Biochemist: The target is a zinc finger CHC2-type domain-containing protein from Pseudomonadota, with this sequence: MMTNQRKAARYSNTQAARKQNLNADYIKQTLAPRDLYRHELPGAPLKKHGWNDGGLCPFHSDNKPGSFRVNLATGAYKCFACGAAGADVIAFAMALYGLQFVEALAKLADDWGLAW

The binder is an antibody Fv that starts as: VH: EVQLLESGGGLVQPGGSLRLSCAASGFTLSIDDISWVRQAPGKGLEWVSSIVGMAGKTYYADSVKGRFTISRDNSKNTLYLQMNSLRAEDTAVYYCARLTVGTQRSPRRGAVWGQGTTVTVSS VL: QAVLTQPASLSASPGASASLTCTLRSGIDVEDYEIYWYQQKPGSPPQYLLRYFSDSDKQQGSGVPSRFSGSKDASANAGILLISGLQSEDEADYYCMIRLGLSYVFGGGTKLTVL

Computed backbone of the complex, before any changes:
């Protein structure tokens, strides 16, 4: 059974649209993890294609770098100090901003100017 | 159309308290990072505090930790700065600001500054 | 040592260029940071000018003339604001800013005088 695509409303952190033309695969294909993490993790030395040091973890009070990692190929993240983890940039946005899945798709599309 | 409007400044004695407000219009505070920045007379800009995201994570400059509390009321789309144990060196114009911008793909997420509200801490 | 260092003042003639520097302290590599620039005129709040990370990742503020541009000098560990074709209205204070860890840091500001 196929899932319908959804479109997100532009002006709310939670707006229902009856059917949204948003697609998580589209977001992940269009939004490079390097671009998102460069913007969200200032000062992180994001030089490798795969796993990188992500700098200070944004999910706990962290004054010691080295525990937070991000993968620039997949968008995955992991903090070995606080246990925060996710498989992709959508999961990262959900966790960072306290958003539900559809809200995170909408925020990423709006913040990054992604067409749908 | 995006605006930030500060209020609540005034004259207060050392050791006193004051609460600043910042009303936002044209965007939703709860999904952005918003800061207080101050400027003492004749001096440069100093970041004071920020609140980030739906969870409302808060951050403070060392100079104000333990004395200032940033908060927001999402139903009023309004940011607050509660300032306690005020000192003469807290005398400044206080700005409410969205300091960072999105990428070149999202021009609507621009930096925004309010007009500022003046706090004077003096006997 | 301050995190960001800007010269206190700079003078230049109308029509000339001004190069305003924002030097990061030792141990903080300018190549890893987005450098934000703000203009402030007397009696007014600051206004956003531009952000620079690289030639492929930069943003000009709305309504900011193209004669304002950003760059980096990696050998000096500095962000650069270049203002070409200086006009009298460019006389203002200029601040750089970075996000450092979980906080924001401003430079001390440069007063640009257009003589």
């Amino acid at each position: 059974m196929m899932t319908n695509q959804r479109k997100a409303a532009r002006y709310s952190n939670t707006q229902a649209a009856r059917k949204q033309n948003l697609n998580a695969d589209y977001i992940k294909q269009t939004l490079a993890p390097r671009d998102l993490y460069r913007h969200e993790l200032p000062g992180a030395p994001l030089k490798k294609h795969g796993w990188n040091d992500g700098g200070l973890c944004p999910f706990h009070s962290d004054n010691k770098p080295g525990s937070f990692r991000v993968n620039l190929a997949t968008g995955a993240y992991k903090c070995f100090a606080c246990g925060a983890a996710g498989a992709d940039v959508i999961a990262f946005a959900m966790a960072l901003y306290g958003l539900q899945f559809v809200e995170a798709l909408a925020k990423l599309a709006d913040d990054w100017g992604l067409a749908w | 159309e995006v605006q930030l409007l500060e209020s609540g400044g005034g004259l207060v004695q050392p050791g006193g308290s004051l609460r600043l407000s910042c009303a936002a219009s044209g965007f939703t505070l709860s999904i952005d990072d918003i800061s207080w920045v101050r400027q003492a007379p004749g001096k440069g800009l100093e970041w004071v505090s920020s609140i980030v995201g739906m969870a409302g994570k808060t951050y403070y400059a060392d100079s104000v930790k333990g004395r200032f509390t940033i908060s927001r009321d999402n139903s009023k789309n309004t940011l607050y700065l509660q300032m306690n144990s005020l000192r003469a060196e807290d005398t400044a114009v206080y700005y409410c600001a969205r300091l960072t911008v999105g990428t070149q793909r999202s021009p609507r997420r621009g930096a925004v500054w309010g007009q500022g509200t003046t706090v004077t801490v003096s006997s | 040592q301050a995190v960001l260092t800007q010269p206190a003042s700079l003078s230049a003639s109308p029509g000339a260029s001004a190069s305003l520097t924002c030097t990061l302290r030792s141990g903080i590599d300018v190549e890893d940071y987005e450098i934000y620039w703000y203009q402030q005129k007397p009696g007014s709040p600051p206004q956003y000018l531009l952000r620079y990370f690289s030639d492929s990742d930069k943003q000009q503020g709305s309504g900011v003339p193209s004669r304002f541009s950003g760059s980096k000098d990696a050998s000096a560990n500095a962000g650069i604001l270049l203002i070409s074709g200086l006009q009298s209205e460019d006389e203002a204070d200029y601040y750089c800013m970075i996000r450092l860890g979980l906080s924001y840091v401003f430079g001390g500001g440069t007063k640009l005088t257009v003589l």

Where does it sit?

Structural biologist: The site includes helical stretches around Arg38, Tyr97 and Asp111, and loops around Pro42 and Pro58. Target residues have no prefix, H: and L: mark the binder's heavy and light chains, and numbering is sequential along each chain. Every structure and outcome here is a computed prediction, with no laboratory measurement behind it.

Biochemist: What happens with tyrosine in place of L:Glu34, in CDR-L1?

Structural biologist: The glutamate hydrogen-bonds to His39. This variant ranks far higher and becomes the current lead. The tyrosine lies against both Arg38 and His39, whose flat side-chain groups probably suit an aromatic ring.

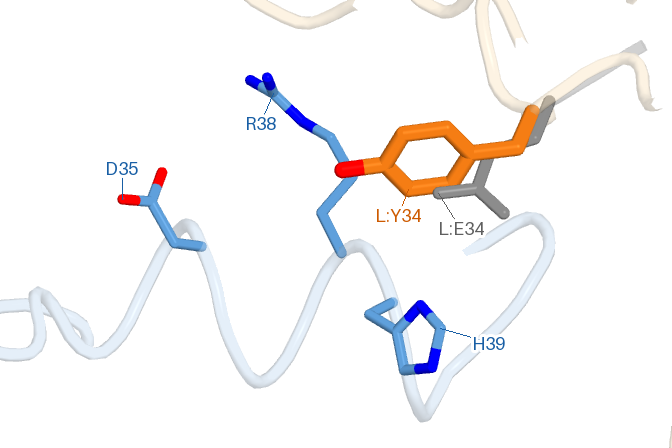
Tyrosine in place of L:Glu34 near Asp35, Arg38 and His39, with the old side chain gray, the new one orange and target residues blue. Throughout, dashed lines are the polar contacts of just the one model drawn; the discussion ignores those that don't recur across predictions.

Biochemist: And serine in place of its neighbor, L:Tyr33?

Structural biologist: That tyrosine rests on Pro42 and Gly43. Computed binding goes down sharply. The variant cannot be placed reliably on the target, perhaps because serine is too small to cover this loop.

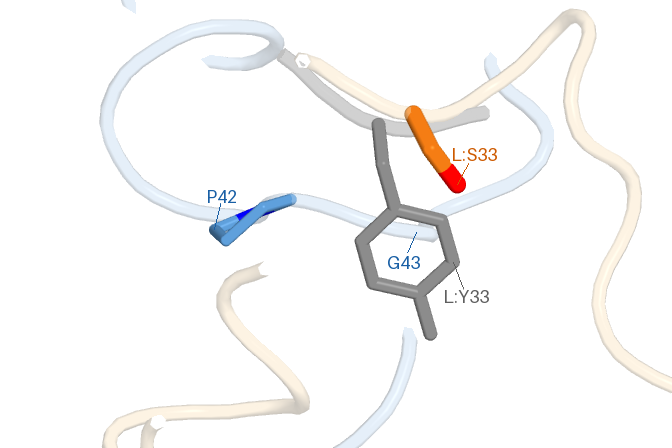
Serine in place of L:Tyr33, with Pro42 and Gly43.

Biochemist: What about proline in place of L:Tyr34, with phenylalanine in place of L:Arg99 in CDR-L3?

Structural biologist: The tyrosine covers Arg38 and His39. The arginine forms a salt bridge with Glu40, hydrogen-bonds to the His39 backbone and touches Pro42. The predicted effect is strongly negative, and no dependable pose emerges. Proline may distort the loop, and phenylalanine cannot make arginine's polar bonds, so either could be responsible.

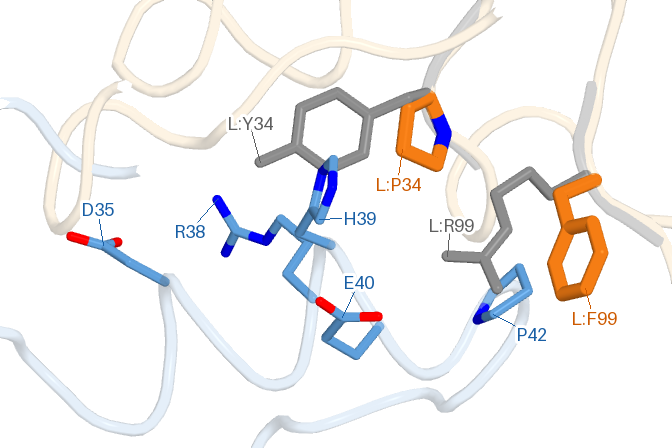
Proline in place of L:Tyr34 and phenylalanine in place of L:Arg99, overlaid on the earlier pose beside Arg38, His39, Glu40 and Pro42.

Biochemist: How does phenylalanine in place of L:Tyr33 fare?

Structural biologist: This is again the ring over Pro42 and Gly43. The variant ranks lower. Phenylalanine touches both residues too, so the hydroxyl seems to help in a way the contacts don't explain.

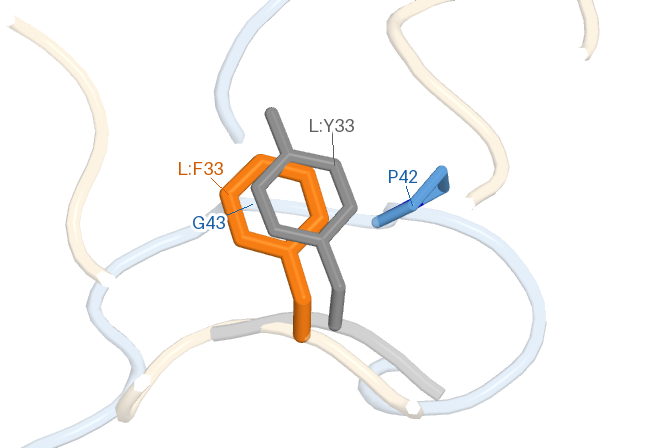
Phenylalanine in place of L:Tyr33, beside Pro42 and Gly43.

Biochemist: In CDR-H2, what about aspartate in place of H:Val52 and leucine in place of H:Lys57?

Structural biologist: The valine sits against Tyr97, while the lysine grazes Pro58, Phe59 and His60. The modelled interface deteriorates badly. Neither new residue keeps a consistent contact, and the binder shifts. H:Ile31 leaves Leu99, and H:Met54 loses both Gly98 and its backbone hydrogen bond with Tyr97. A charge at a nonpolar contact is a plausible cause, though the leucine may contribute.

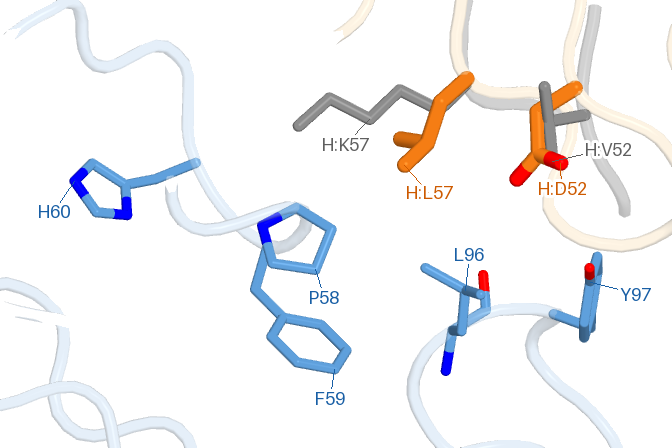
Aspartate in place of H:Val52 and leucine in place of H:Lys57, with Pro58, Phe59, His60, Leu96 and Tyr97.

Biochemist: And glutamine in place of L:Tyr34?

Structural biologist: The current lead has its ring against Arg38 and His39. With glutamine, computed binding goes down. The amide only brushes those residues, suggesting that a broad packing surface matters more here than hydrogen-bonding ability.

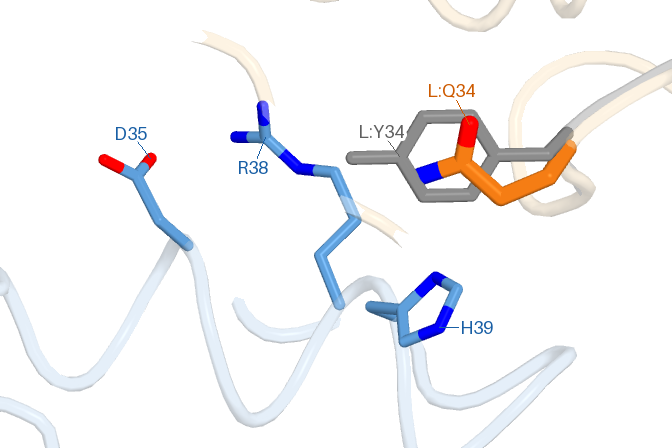
Glutamine in place of L:Tyr34, near Asp35, Arg38 and His39.

Biochemist: Suppose we have glycine in place of H:Ser106, in CDR-H3, and phenylalanine in place of L:Tyr36, in CDR-L1.

Structural biologist: The serine hydrogen-bonds to the backbone at Asp110 and Gly113, and the tyrosine just reaches His39. This variant ranks far lower. Glycine loses those bonds, and phenylalanine has no lasting contact. H:Thr103 gains contact with His39 but loses its backbone bond with Asp111, while L:Asp57 moves clear of the like-charged Asp35. A loosened CDR-H3 may be the cost, but neither change is seen alone.

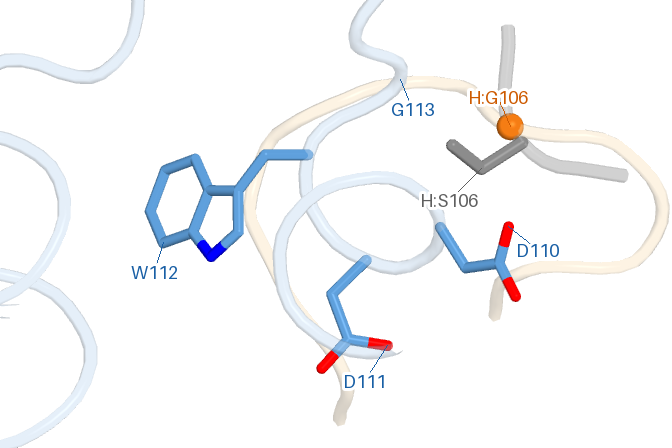
Glycine in place of H:Ser106, with Asp110, Asp111, Trp112 and Gly113.

Biochemist: What does tyrosine in place of L:Arg99 do?

Structural biologist: The arginine engages His39, Glu40 and Pro42. Without it, computed binding goes down steeply, and the pose becomes uncertain. This single change points to the arginine itself, probably because its charge and reach satisfy Glu40 and the neighboring backbone together.

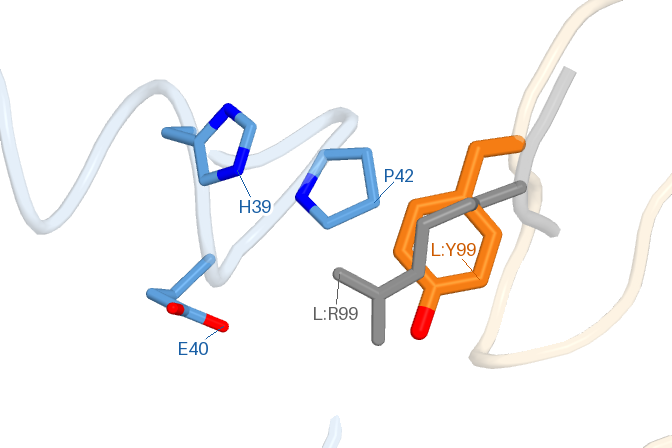
Tyrosine in place of L:Arg99, with His39, Glu40 and Pro42.

Biochemist: And tryptophan in place of L:Ser54, in CDR-L2?

Structural biologist: The serine makes no regular contact with the target. The predicted effect is negative. Tryptophan does reach Arg38, so the contacts leave the decline unexplained; an added contact need not be a gain.

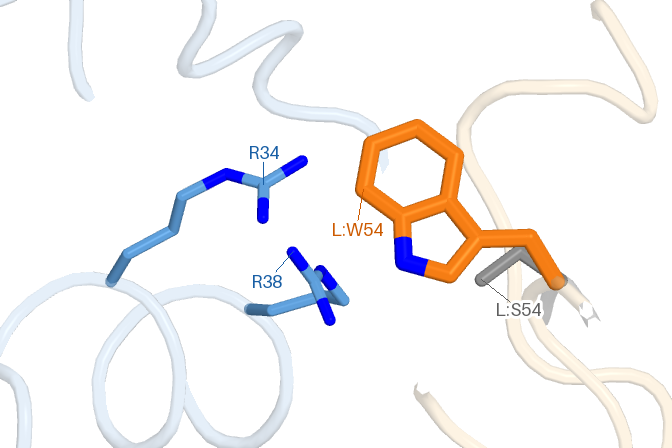
Tryptophan in place of L:Ser54, near Arg34 and Arg38.

Biochemist: What about leucine in place of L:Tyr34, with phenylalanine in place of L:Gly101 in CDR-L3?

Structural biologist: The tyrosine spans Arg38 and His39, and the glycine skims Pro42. Here the modelled interface deteriorates greatly. Leucine keeps only His39, while phenylalanine meets Cys57 and Pro58. Losing the ring on Arg38 would fit the glutamine result, though the loop may also need its glycine.

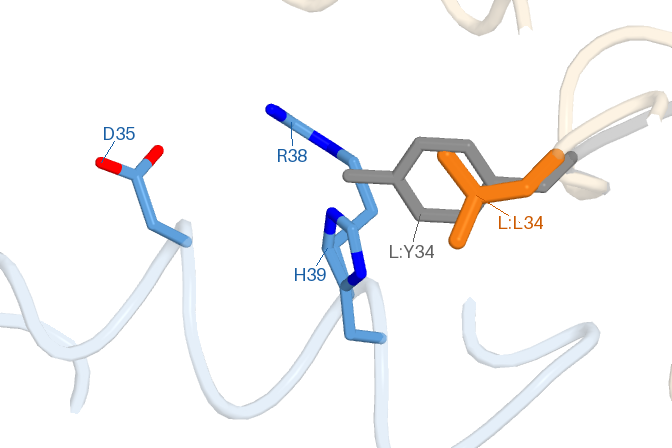
Leucine in place of L:Tyr34, beside Asp35, Arg38 and His39.

Biochemist: How about phenylalanine in place of H:Gly102, in CDR-H3?

Structural biologist: The glycine makes only glancing contact with Asp111. Computed binding goes up, and this becomes the current lead. The ring nestles against His39, Asp111 and Trp112, probably filling space between two helical parts of the site. H:Val101 gains a backbone hydrogen bond to His39, while H:Thr103 loses its own with Asp111.

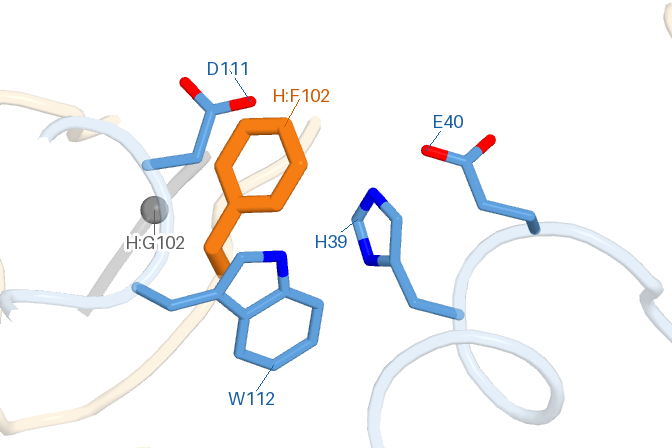
Phenylalanine in place of H:Gly102, with His39, Glu40, Asp111 and Trp112.

Biochemist: And serine in place of the adjacent H:Thr103, with arginine in place of L:Leu102 in CDR-L3?

Structural biologist: The threonine touches Trp112, and the leucine touches Pro58. The modelled interface improves, so both changes join the current lead. Serine retains Trp112. Arginine keeps Pro58, reaches Leu96, and forms a salt bridge with Glu40 and a hydrogen bond to its backbone. H:Asp32 also gains a salt bridge with Lys107. The new charge pairs may explain the gain, but neither change can be credited separately.

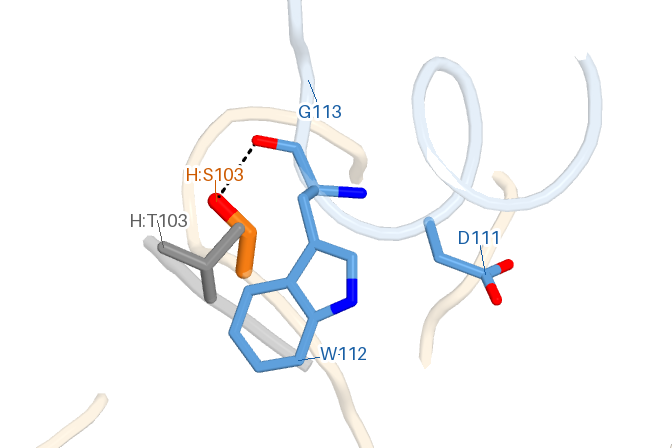
Serine in place of H:Thr103, near Asp111, Trp112 and Gly113.

Biochemist: What about histidine in place of both L:Asp32, in CDR-L1, and L:Arg51, in the framework?

Structural biologist: The aspartate rests on Gly43, bonded backbone to backbone, and the arginine grazes His39. The ranking is about level, so the current lead stays. L:His32 keeps the Gly43 contacts and adds Pro45, while L:His51 remains marginal. H:Phe102 picks up Glu40, and His39 gains a hydrogen bond from L:Tyr34 but loses the one with H:Val101. A backbone bond presumably tolerates different side chains.

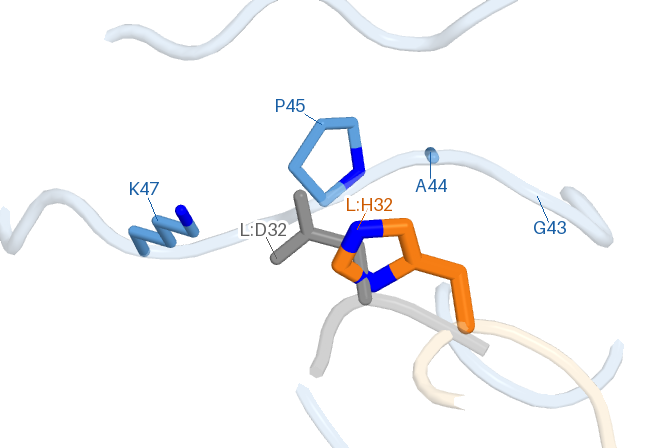
Histidine in place of L:Asp32, with Gly43, Ala44, Pro45 and Lys47.

Biochemist: And alanine in place of H:Met54, in CDR-H2, with histidine in place of L:Tyr34?

Structural biologist: The methionine shares a backbone hydrogen bond with Tyr97 and lies over Gly98 and Leu99; the tyrosine covers Arg38 and His39. Computed binding is essentially unchanged, and neither change is kept. Alanine holds the backbone bond but loses the packing, and histidine retains both of tyrosine's partners. L:Arg51 settles against His39, while H:Val101 loses its bond there. Histidine's ring may stand in for tyrosine's, although the changes could offset each other.

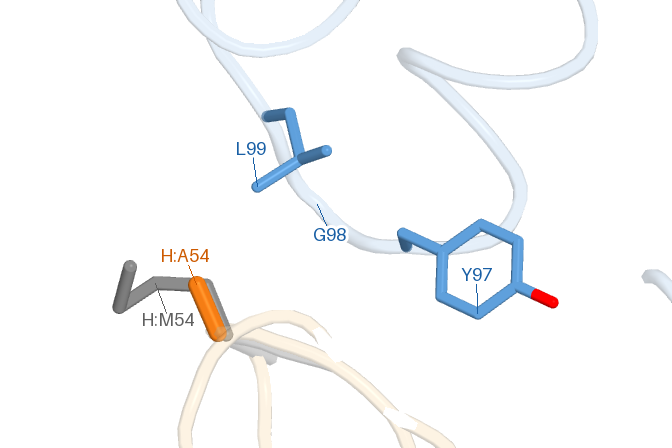
Alanine in place of H:Met54, beside Tyr97, Gly98 and Leu99.

Biochemist: Which design comes out on top overall?

Structural biologist: The one carrying L:Tyr34, H:Phe102, H:Ser103 and L:Arg102. It ranks far higher than the start, with a confidently predicted interface. Its sequence is: VH: EVQLLESGGGLVQPGGSLRLSCAASGFTLSIDDISWVRQAPGKGLEWVSSIVGMAGKTYYADSVKGRFTISRDNSKNTLYLQMNSLRAEDTAVYYCARLTVFSQRSPRRGAVWGQGTTVTVSS VL: QAVLTQPASLSASPGASASLTCTLRSGIDVEDYYIYWYQQKPGSPPQYLLRYFSDSDKQQGSGVPSRFSGSKDASANAGILLISGLQSEDEADYYCMIRLGRSYVFGGGTKLTVL

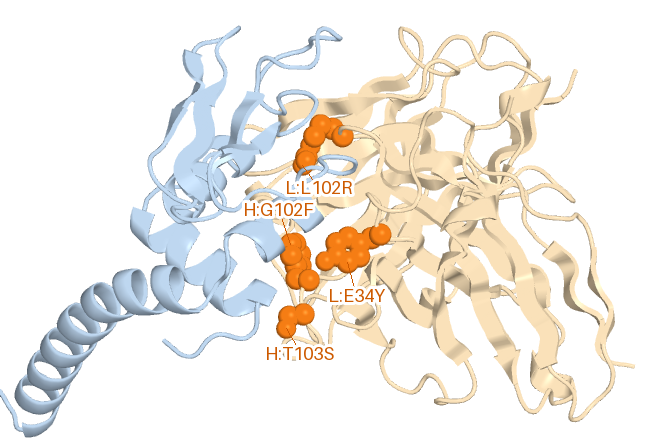
The whole final complex, with the target pale blue, the binder pale orange and side chains that differ from the start as orange spheres.

Biochemist: So what does this target want from a binder?

Structural biologist: The predictions favor aromatic rings around the stretch from Arg38 to Gly43: L:Tyr34, or possibly histidine, on Arg38 and His39; L:Tyr33, with its hydroxyl, on Pro42 and Gly43; and H:Phe102 between His39 and Trp112. They favor positive charge at Glu40, from L:Arg99 and probably L:Arg102. Paired changes suggest, less firmly, keeping nonpolar H:Val52 against Tyr97 and the H:Ser106 hydroxyl by the Asp110 and Gly113 backbone.

They disfavor giving up the rings of L:Tyr33 or L:Tyr34, an aromatic residue in place of L:Arg99, and bulky tryptophan in place of L:Ser54. There appears to be more freedom at L:Asp32 and H:Met54, whose hydrogen bonds to the target come from the backbone.